Mutational analysis of a minibinder designed against a bacterial MIP18 family-like protein

The target was a bacterial MIP18 family-like domain-containing protein.

Target sequence: MEEKLMRALHEVLDPEYPVNVVDLGLVRGVAYDKGKARVRLTFTSLGCPCTEIIKEDIRNRLLQVEGVQEVEIEEVFEPWSAEDISPKGRLILLQLGVT

Starting sequence of the 65-residue minibinder: QQPPESIRALVDYHRRFLERFYERLLGRVNPGDPEAIRRIERQYRAFSEYLRERLEYFLRLNRLR

Predicted starting complex, target first:
Amino acid sequence: MEEKLMRALHEVLDPEYPVNVVDLGLVRGVAYDKGKARVRLTFTSLGCPCTEIIKEDIRNRLLQVEGVQEVEIEEVFEPWSAEDISPKGRLILLQLGVT
Amino acid sequence: QQPPESIRALVDYHRRFLERFYERLLGRVNPGDPEAIRRIERQYRAFSEYLRERLEYFLRLNRLR
């Protein structure tokens, strides 16, 4: 189940860049128990207005996964840096001329 | 080095995302409540301004010519 949740999260895009939230390094963990999906989510910066959009998009996408009845998103205070971006995410940003 | 089509693609991506964002906010509030609508419009403008500032920052860093 957790692998299926991670694959689904690869379809959730960041509002600023067309890179999914997993490849940006925002997802710090997933768990599944008795119909409940739990996602640990970090922040790229303080005060970003994107956070609620990302949480809503994650909920909507995971509720479409067979066996998921509810979604809980925990915001974690784990530092994020550009080094958390996956090689695939870096390539997408490079092709856009971002980095 | 120069990303004019990439920048246009990113501008278009932001526009599409902003439109979905605005529609979502409207779907969460009472449409007959003008103060709720004004709050949504302020949130939309704040998010739009944030994205514009981010794009302008990238334009300064990437436009060497």

All structures described here were predicted by computation, and every outcome was judged from the modelled interface rather than measured.

(1) The first candidate, p.Phe47Leu in the binder's second helix, outperformed the starting design in silico and became the incumbent. Phe47 had rested against target Pro15, Pro49, Cys50 and Ile53, whereas leucine kept only the contact with Ile53. Binder Arg24 also lost its salt bridge to target Glu56. These losses did not explain the gain, although a smaller aliphatic side chain may have fitted this hydrophobic patch more comfortably than a rigid ring.

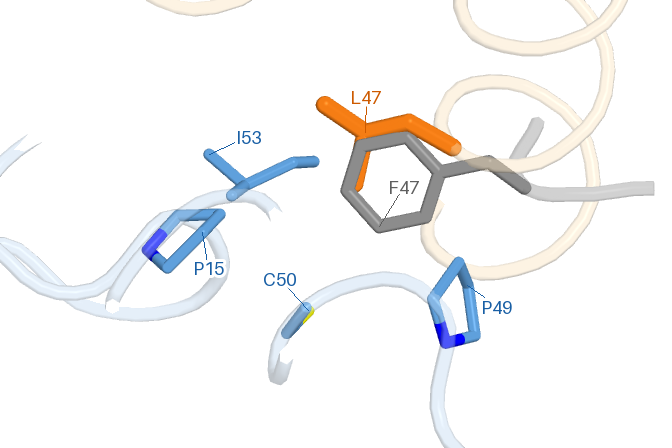
Binder p.Phe47Leu, with the old side chain in gray, the new one in orange, and target Pro15, Pro49, Cys50 and Ile53 in blue. Each close-up shows one of several predicted models, with close polar atoms joined by dashes; the text goes by what most predictions agree on, which may be fewer bonds.

(2) With p.Arg28His, in the first helix, the candidate performed about as well as the incumbent, which was retained. Arg28 had lain against target Glu56 and formed a salt bridge with it, while the shorter, largely neutral histidine only grazed target Asn60. This ion pair therefore seemed to contribute little, as is common where water competes for both charges.

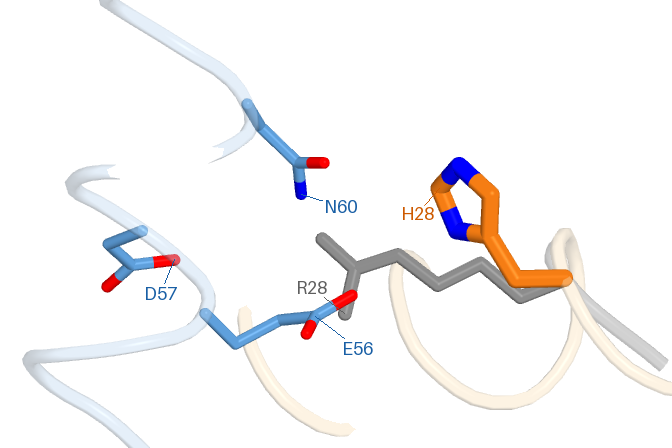
Binder p.Arg28His beside target Glu56, Asp57 and Asn60.

(3) The first-helix mutation p.Arg24Lys made no appreciable difference in silico and was not adopted. Lysine preserved the salt bridge that arginine had made with target Asp57. Elsewhere, binder Tyr13 gained a contact with target Leu13, and binder Arg28 no longer packed against target Glu56. Either long, positively charged side chain appeared able to serve at position 24.

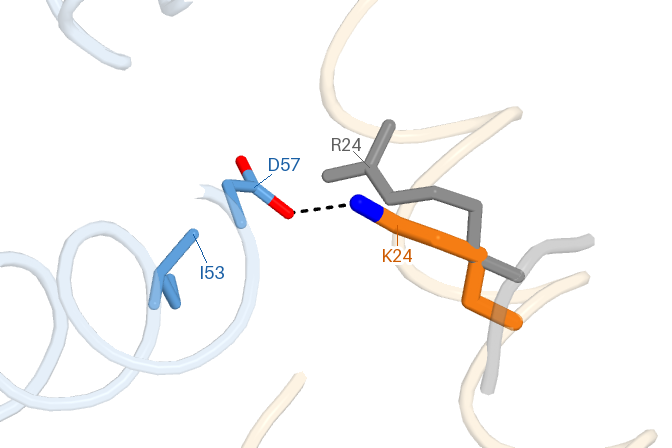
Binder p.Arg24Lys with target Ile53 and Asp57.

(4) At the same position, p.Arg24Ile underperformed the incumbent by a wide margin. The candidate could not be placed reliably on the target, so no contacts could be assigned to the new residue. Isoleucine is short, branched and uncharged, and its inability to replace the salt bridge from Arg24 to target Asp57 was a plausible cause.

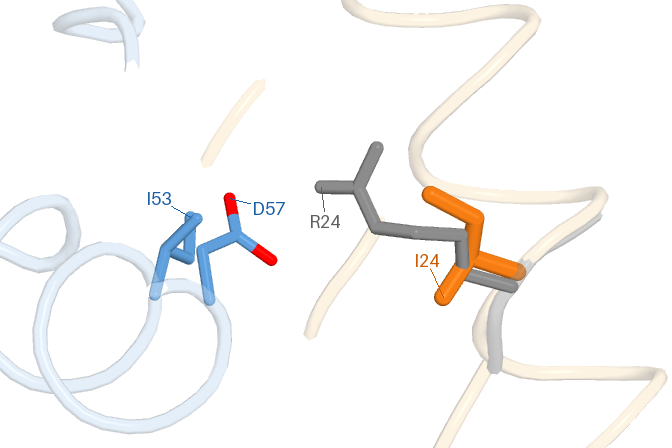
Binder p.Arg24Ile, laid onto the incumbent's pose, with target Ile53 and Asp57.

(5) The candidate carrying p.Tyr13Leu, in the first helix, greatly underperformed in silico. Binder Tyr13 had hydrogen-bonded to the backbone of target Asp14 and Tyr17 while nestling against Glu16, Tyr17 and Pro18 of the same loop. With leucine, the prediction yielded no dependable binding arrangement. Leucine has neither a hydroxyl group nor a flat ring, so the mutation probably removed a polar anchor together with the packing around it.

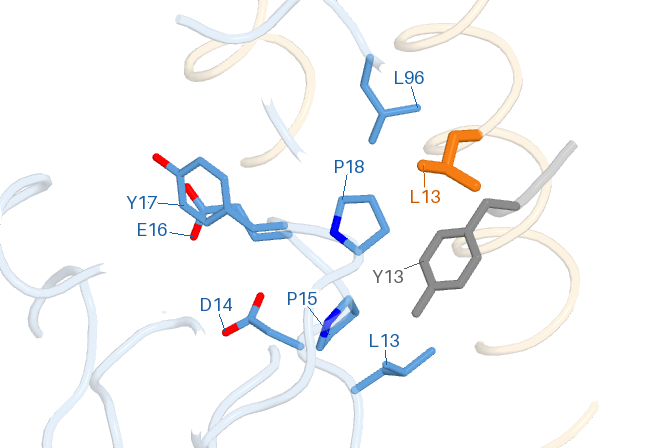
Binder p.Tyr13Leu with target residues Leu13 through Pro18 and Leu96.

(6) Introducing p.Leu47Tyr into the second helix gave a candidate that underperformed the incumbent, and Leu47 was kept. Tyrosine touched target Pro15 and Cys50 in addition to Ile53, the residue contacted by leucine. Both aromatic residues examined at this position thus reached more of the target yet fared worse than leucine, which suggested that a ring crowded the site.

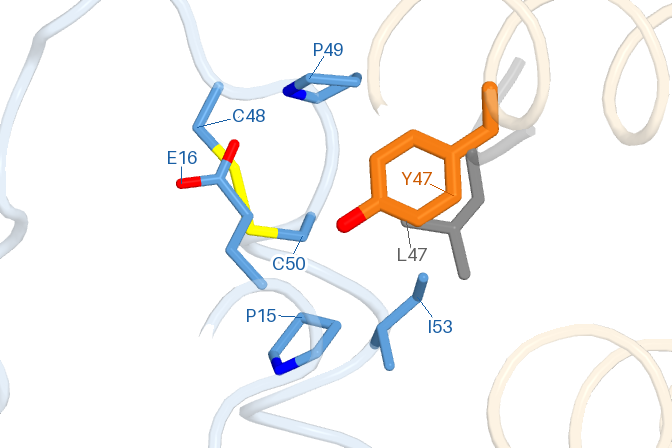
Binder p.Leu47Tyr among target Pro15, Glu16, Cys48, Pro49, Cys50 and Ile53.

(7) The second-helix mutation p.Tyr50Asp underperformed severely. In the incumbent, Tyr50 covered target Cys48, Pro49 and Cys50 and formed a hydrogen bond with target Glu16; the aspartate candidate had no well-defined placement. A short carboxylate would be a poor partner for that largely nonpolar surface and might also have been repelled by the nearby glutamate.

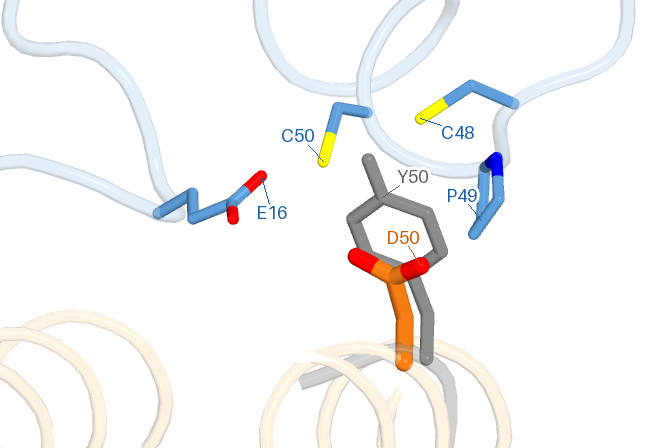
Binder p.Tyr50Asp, superimposed on the incumbent's pose, with target Glu16, Cys48, Pro49 and Cys50.

(8) In the first helix, p.Arg24Ser fell far short of the incumbent in silico. The modelled complex was too uncertain to interpret, but serine is small and neutral and could not have reproduced the ion pair with target Asp57. Since lysine was tolerated while isoleucine and serine were not, position 24 appeared to need reach and positive charge, with polarity alone being insufficient.

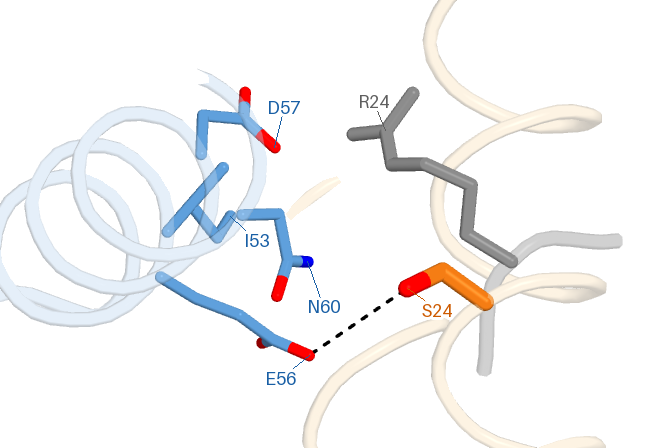
Binder p.Arg24Ser near target Ile53, Glu56, Asp57 and Asn60.

(9) A charge reversal in the second helix, p.Arg54Glu, underperformed the incumbent and was discarded. Arg54 had packed against target Glu16 and formed a salt bridge with it. The new glutamate still touched Glu16, but now brought a negative charge close to that of the target. The exchange of attraction for repulsion was the likely reason for the decline.

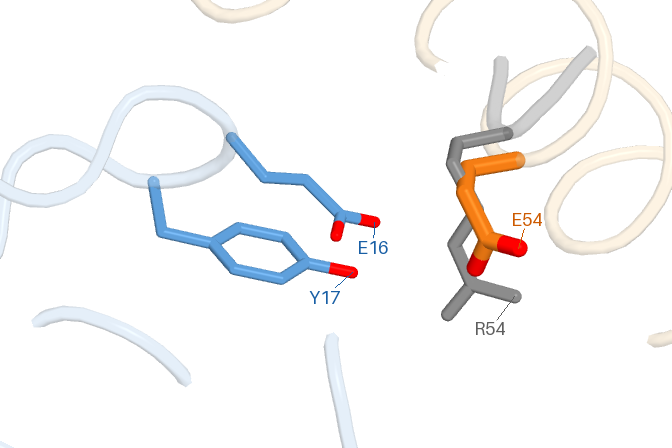
Binder p.Arg54Glu next to target Glu16 and Tyr17.

(10) The candidate p.Phe17Tyr/p.Gln43Arg, with a mutation in each helix, outperformed the incumbent in silico and replaced it. Binder Tyr17 retained the phenylalanine's packing against target Pro15 and Ile53 and added a hydrogen bond to target Asp57. Gln43 had made no consistent contact, whereas Arg43 formed a salt bridge with target Glu56, and binder Arg28 gave up both its packing and its salt bridge there. Both new side chains complemented the acidic face of the target helix, but neither was tested alone, so the gain could not be apportioned.

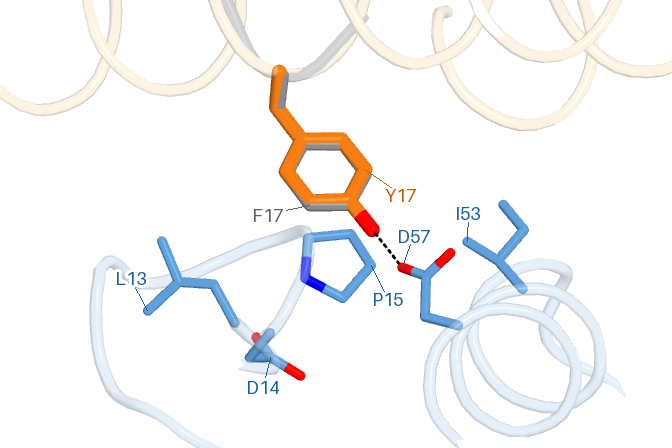
Binder p.Phe17Tyr with target Leu13, Asp14, Pro15, Ile53 and Asp57.

(11) Made in this new background, p.Tyr50His underperformed by a large margin. Binder Tyr50 had lain across target Cys48, Pro49 and Cys50, and no trustworthy complex was obtained once histidine took its place. Aromatic character alone was apparently not enough at this second-helix position, perhaps because the imidazole ring is smaller and more polar than the ring of tyrosine.

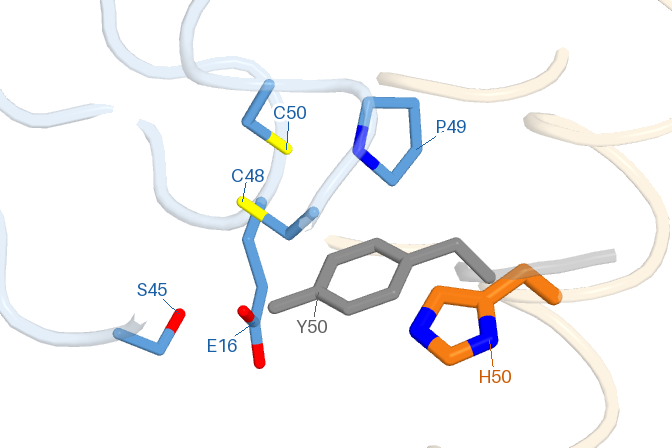
Binder p.Tyr50His, laid onto the incumbent's pose, with target Glu16, Ser45, Cys48, Pro49 and Cys50.

(12) Near the start of the first helix, p.Ser6Gly outperformed the incumbent and was carried forward. Ser6 had packed against target Leu96, while glycine made only glancing contact with target Gln95 and Leu96. On the other helix, binder Arg54 gained a hydrogen bond to target Tyr17. Removing the side chain may have let the binder settle slightly differently, although the local contacts offered no clear explanation.

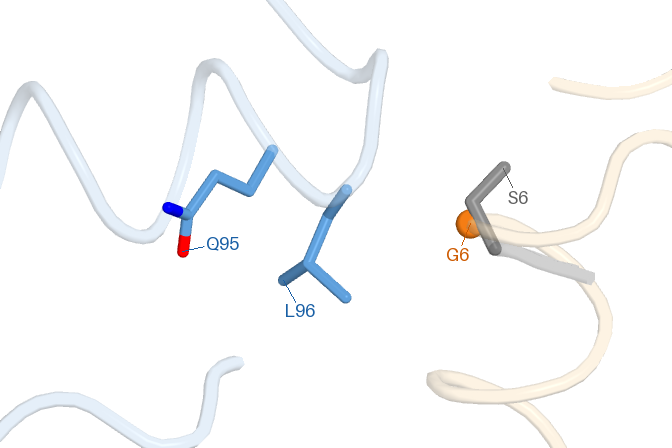
Binder p.Ser6Gly beside target Gln95 and Leu96.

(13) Together, p.Tyr13Met/p.Arg54Ala greatly underperformed the incumbent in silico. The binder adopted a different pose, in which Met13 touched target Leu13 and Ala54 touched target Leu96. Gone were the hydrogen bonds from binder Tyr13 to the target loop's backbone, along with the links from Arg54 to target Glu16 and Tyr17. Both helices had probably lost their hold on this loop, though the effects of the two mutations could not be separated.

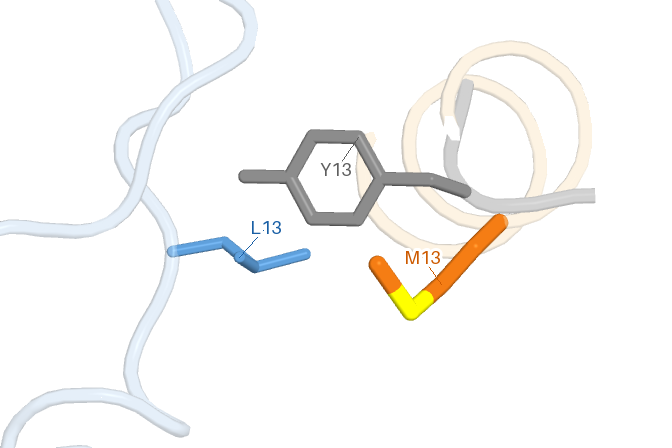
Binder p.Tyr13Met and target Leu13, with the incumbent laid onto the candidate's pose.

(14) The second-helix pair p.Leu47Val/p.Arg54Phe underperformed heavily and was set aside. In the incumbent, Leu47 contacted target Ile53 and Arg54 engaged target Glu16 and Tyr17, but the candidate's position on the target was unresolved. Valine may have been too short to reach Ile53, or phenylalanine too bulky beside the loop. Either mutation, or both, could have been responsible.

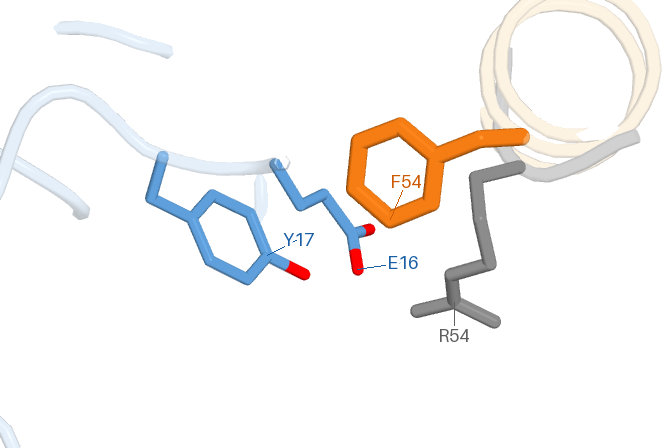
Binder p.Arg54Phe, superimposed on the incumbent's pose, with target Glu16 and Tyr17.

(15) Another second-helix pair, p.Arg54Leu/p.Phe58His, outperformed the incumbent in silico, and both mutations were adopted. Leu54 packed against target Glu16 and Tyr17, without the salt bridge and hydrogen bond that arginine had made to them. Phe58 had touched target Tyr17 and Val98; His58 stayed against Val98 and hydrogen-bonded to that tyrosine. Packing around target Glu16 also shifted, with binder Tyr50 gaining it and binder Tyr13 and His14 losing it. Histidine may have taken over part of arginine's polar role while leucine supplied nonpolar contact. Neither mutation could be credited alone, but a positive charge at position 54 was dispensable in this combination.

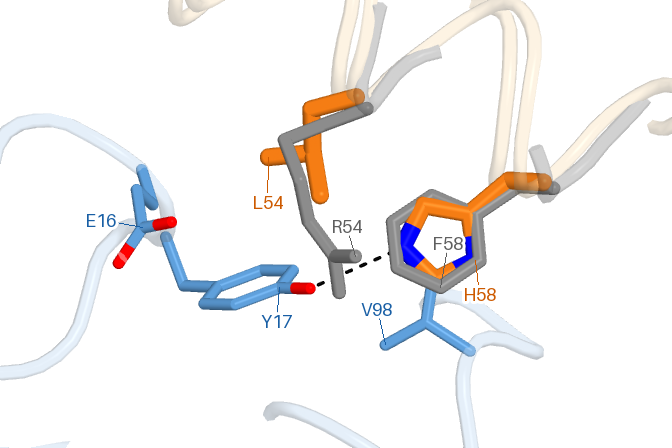
Binder p.Arg54Leu/p.Phe58His with target Glu16, Tyr17 and Val98.

(16) The first-helix mutation p.Leu10Phe underperformed the new incumbent by a wide margin. Leu10 had rested against target Tyr17, and the phenylalanine candidate gave no reliable model of the complex. Although aromatic rings can stack favorably, there may have been too little room here for a larger, less adaptable side chain.

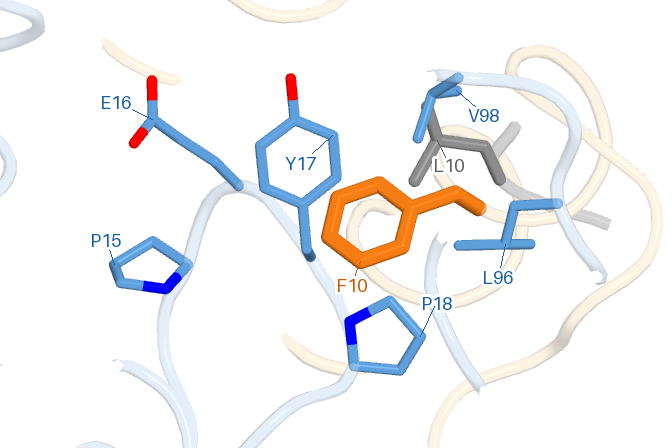
Binder p.Leu10Phe, laid onto the incumbent's pose, with target Pro15 through Pro18, Leu96 and Val98.

(17) With p.Arg43Val/p.Tyr50Pro, both in the second helix, the candidate underperformed severely in silico. Its contacts could not be established with confidence. Valine could not have maintained the salt bridge from Arg43 to target Glu56, and proline was unlikely to replace the contacts of Tyr50 with target Glu16, Pro49 and Cys50. Proline also lacks a backbone amide hydrogen and may have distorted the helix, although the share of each mutation remained unknown.

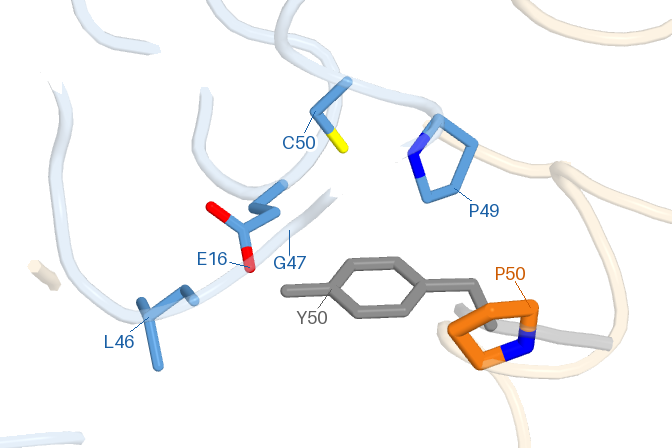
Binder p.Tyr50Pro, superimposed on the incumbent's pose, with target Glu16, Leu46, Gly47, Pro49 and Cys50.

(18) The single mutation p.Tyr50Ala greatly underperformed the incumbent, which stayed in place. Truncation removed the ring that had packed against target Glu16, Pro49 and Cys50, as well as the hydroxyl available for hydrogen bonding to Glu16, and no credible pose emerged. Because alanine is well suited to helices, the result pointed to a need for the tyrosine side chain itself, in agreement with the aspartate and histidine candidates.

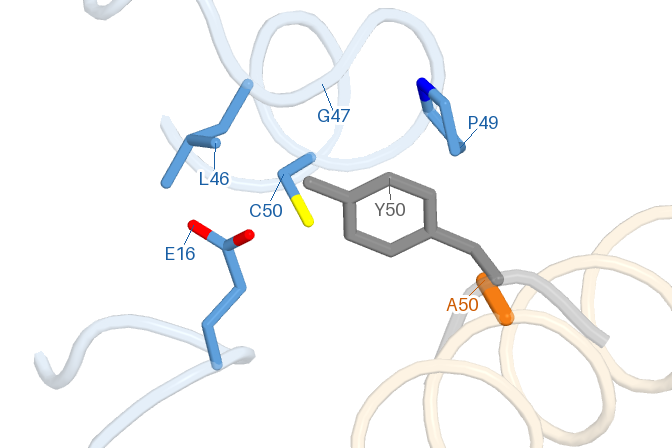
Binder p.Tyr50Ala, laid onto the incumbent's pose, with target Glu16, Leu46, Gly47, Pro49 and Cys50.

The best design overall was candidate 15, which carried p.Ser6Gly/p.Phe17Tyr/p.Gln43Arg/p.Phe47Leu/p.Arg54Leu/p.Phe58His. It far outperformed the starting design in silico, and its interface was predicted with confidence.

Final sequence: QQPPEGIRALVDYHRRYLERFYERLLGRVNPGDPEAIRRIERRYRALSEYLRELLEYHLRLNRLR

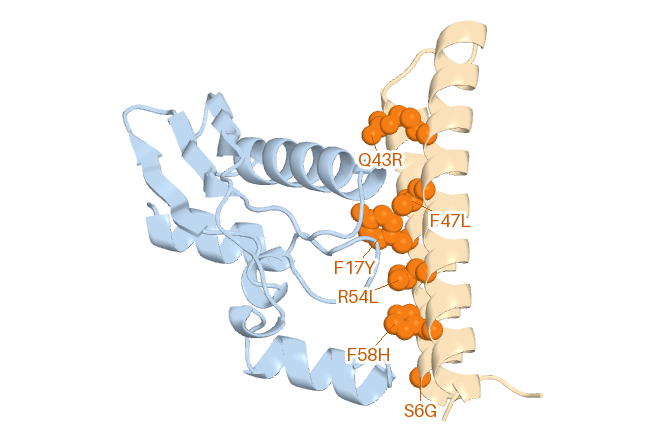
The whole final complex, with the target in pale blue, the binder in pale orange and the side chains that differ from the starting design as orange spheres.

Taken together, the predictions favored a binder that held the target loop from Leu13 to Pro18 with tyrosines at binder positions 13 and 50. The former hydrogen-bonded to the loop's backbone, and the latter spanned target Glu16, Pro49 and Cys50. Around them, the models favored leucine at binder position 10, against target Tyr17, and at position 47, against target Ile53. Binder Leu54 and His58 were favored as a pair beside target Tyr17, as was glycine at position 6 on the edge of the interface. Binder His14 and Leu51 contacted target Glu16, and binder Phe21 contacted target Ile53, but these positions were never varied.

Opposite the target's acidic helix, the predictions favored long basic side chains and a hydrogen-bond donor: arginine or lysine at binder position 24 for target Asp57, and the combination of binder Tyr17 and Arg43 for target Asp57 and Glu56, respectively. They weighed against replacing binder Tyr13 or Tyr50, placing aromatic rings at positions 10 or 47, putting a short neutral residue at position 24, or bringing an acidic residue at position 54 up to target Glu16. Salt bridges differed in their predicted value, since those from binder positions 28 and 54 could be given up in the backgrounds described, whereas the one from position 24 to target Asp57 appeared worth preserving.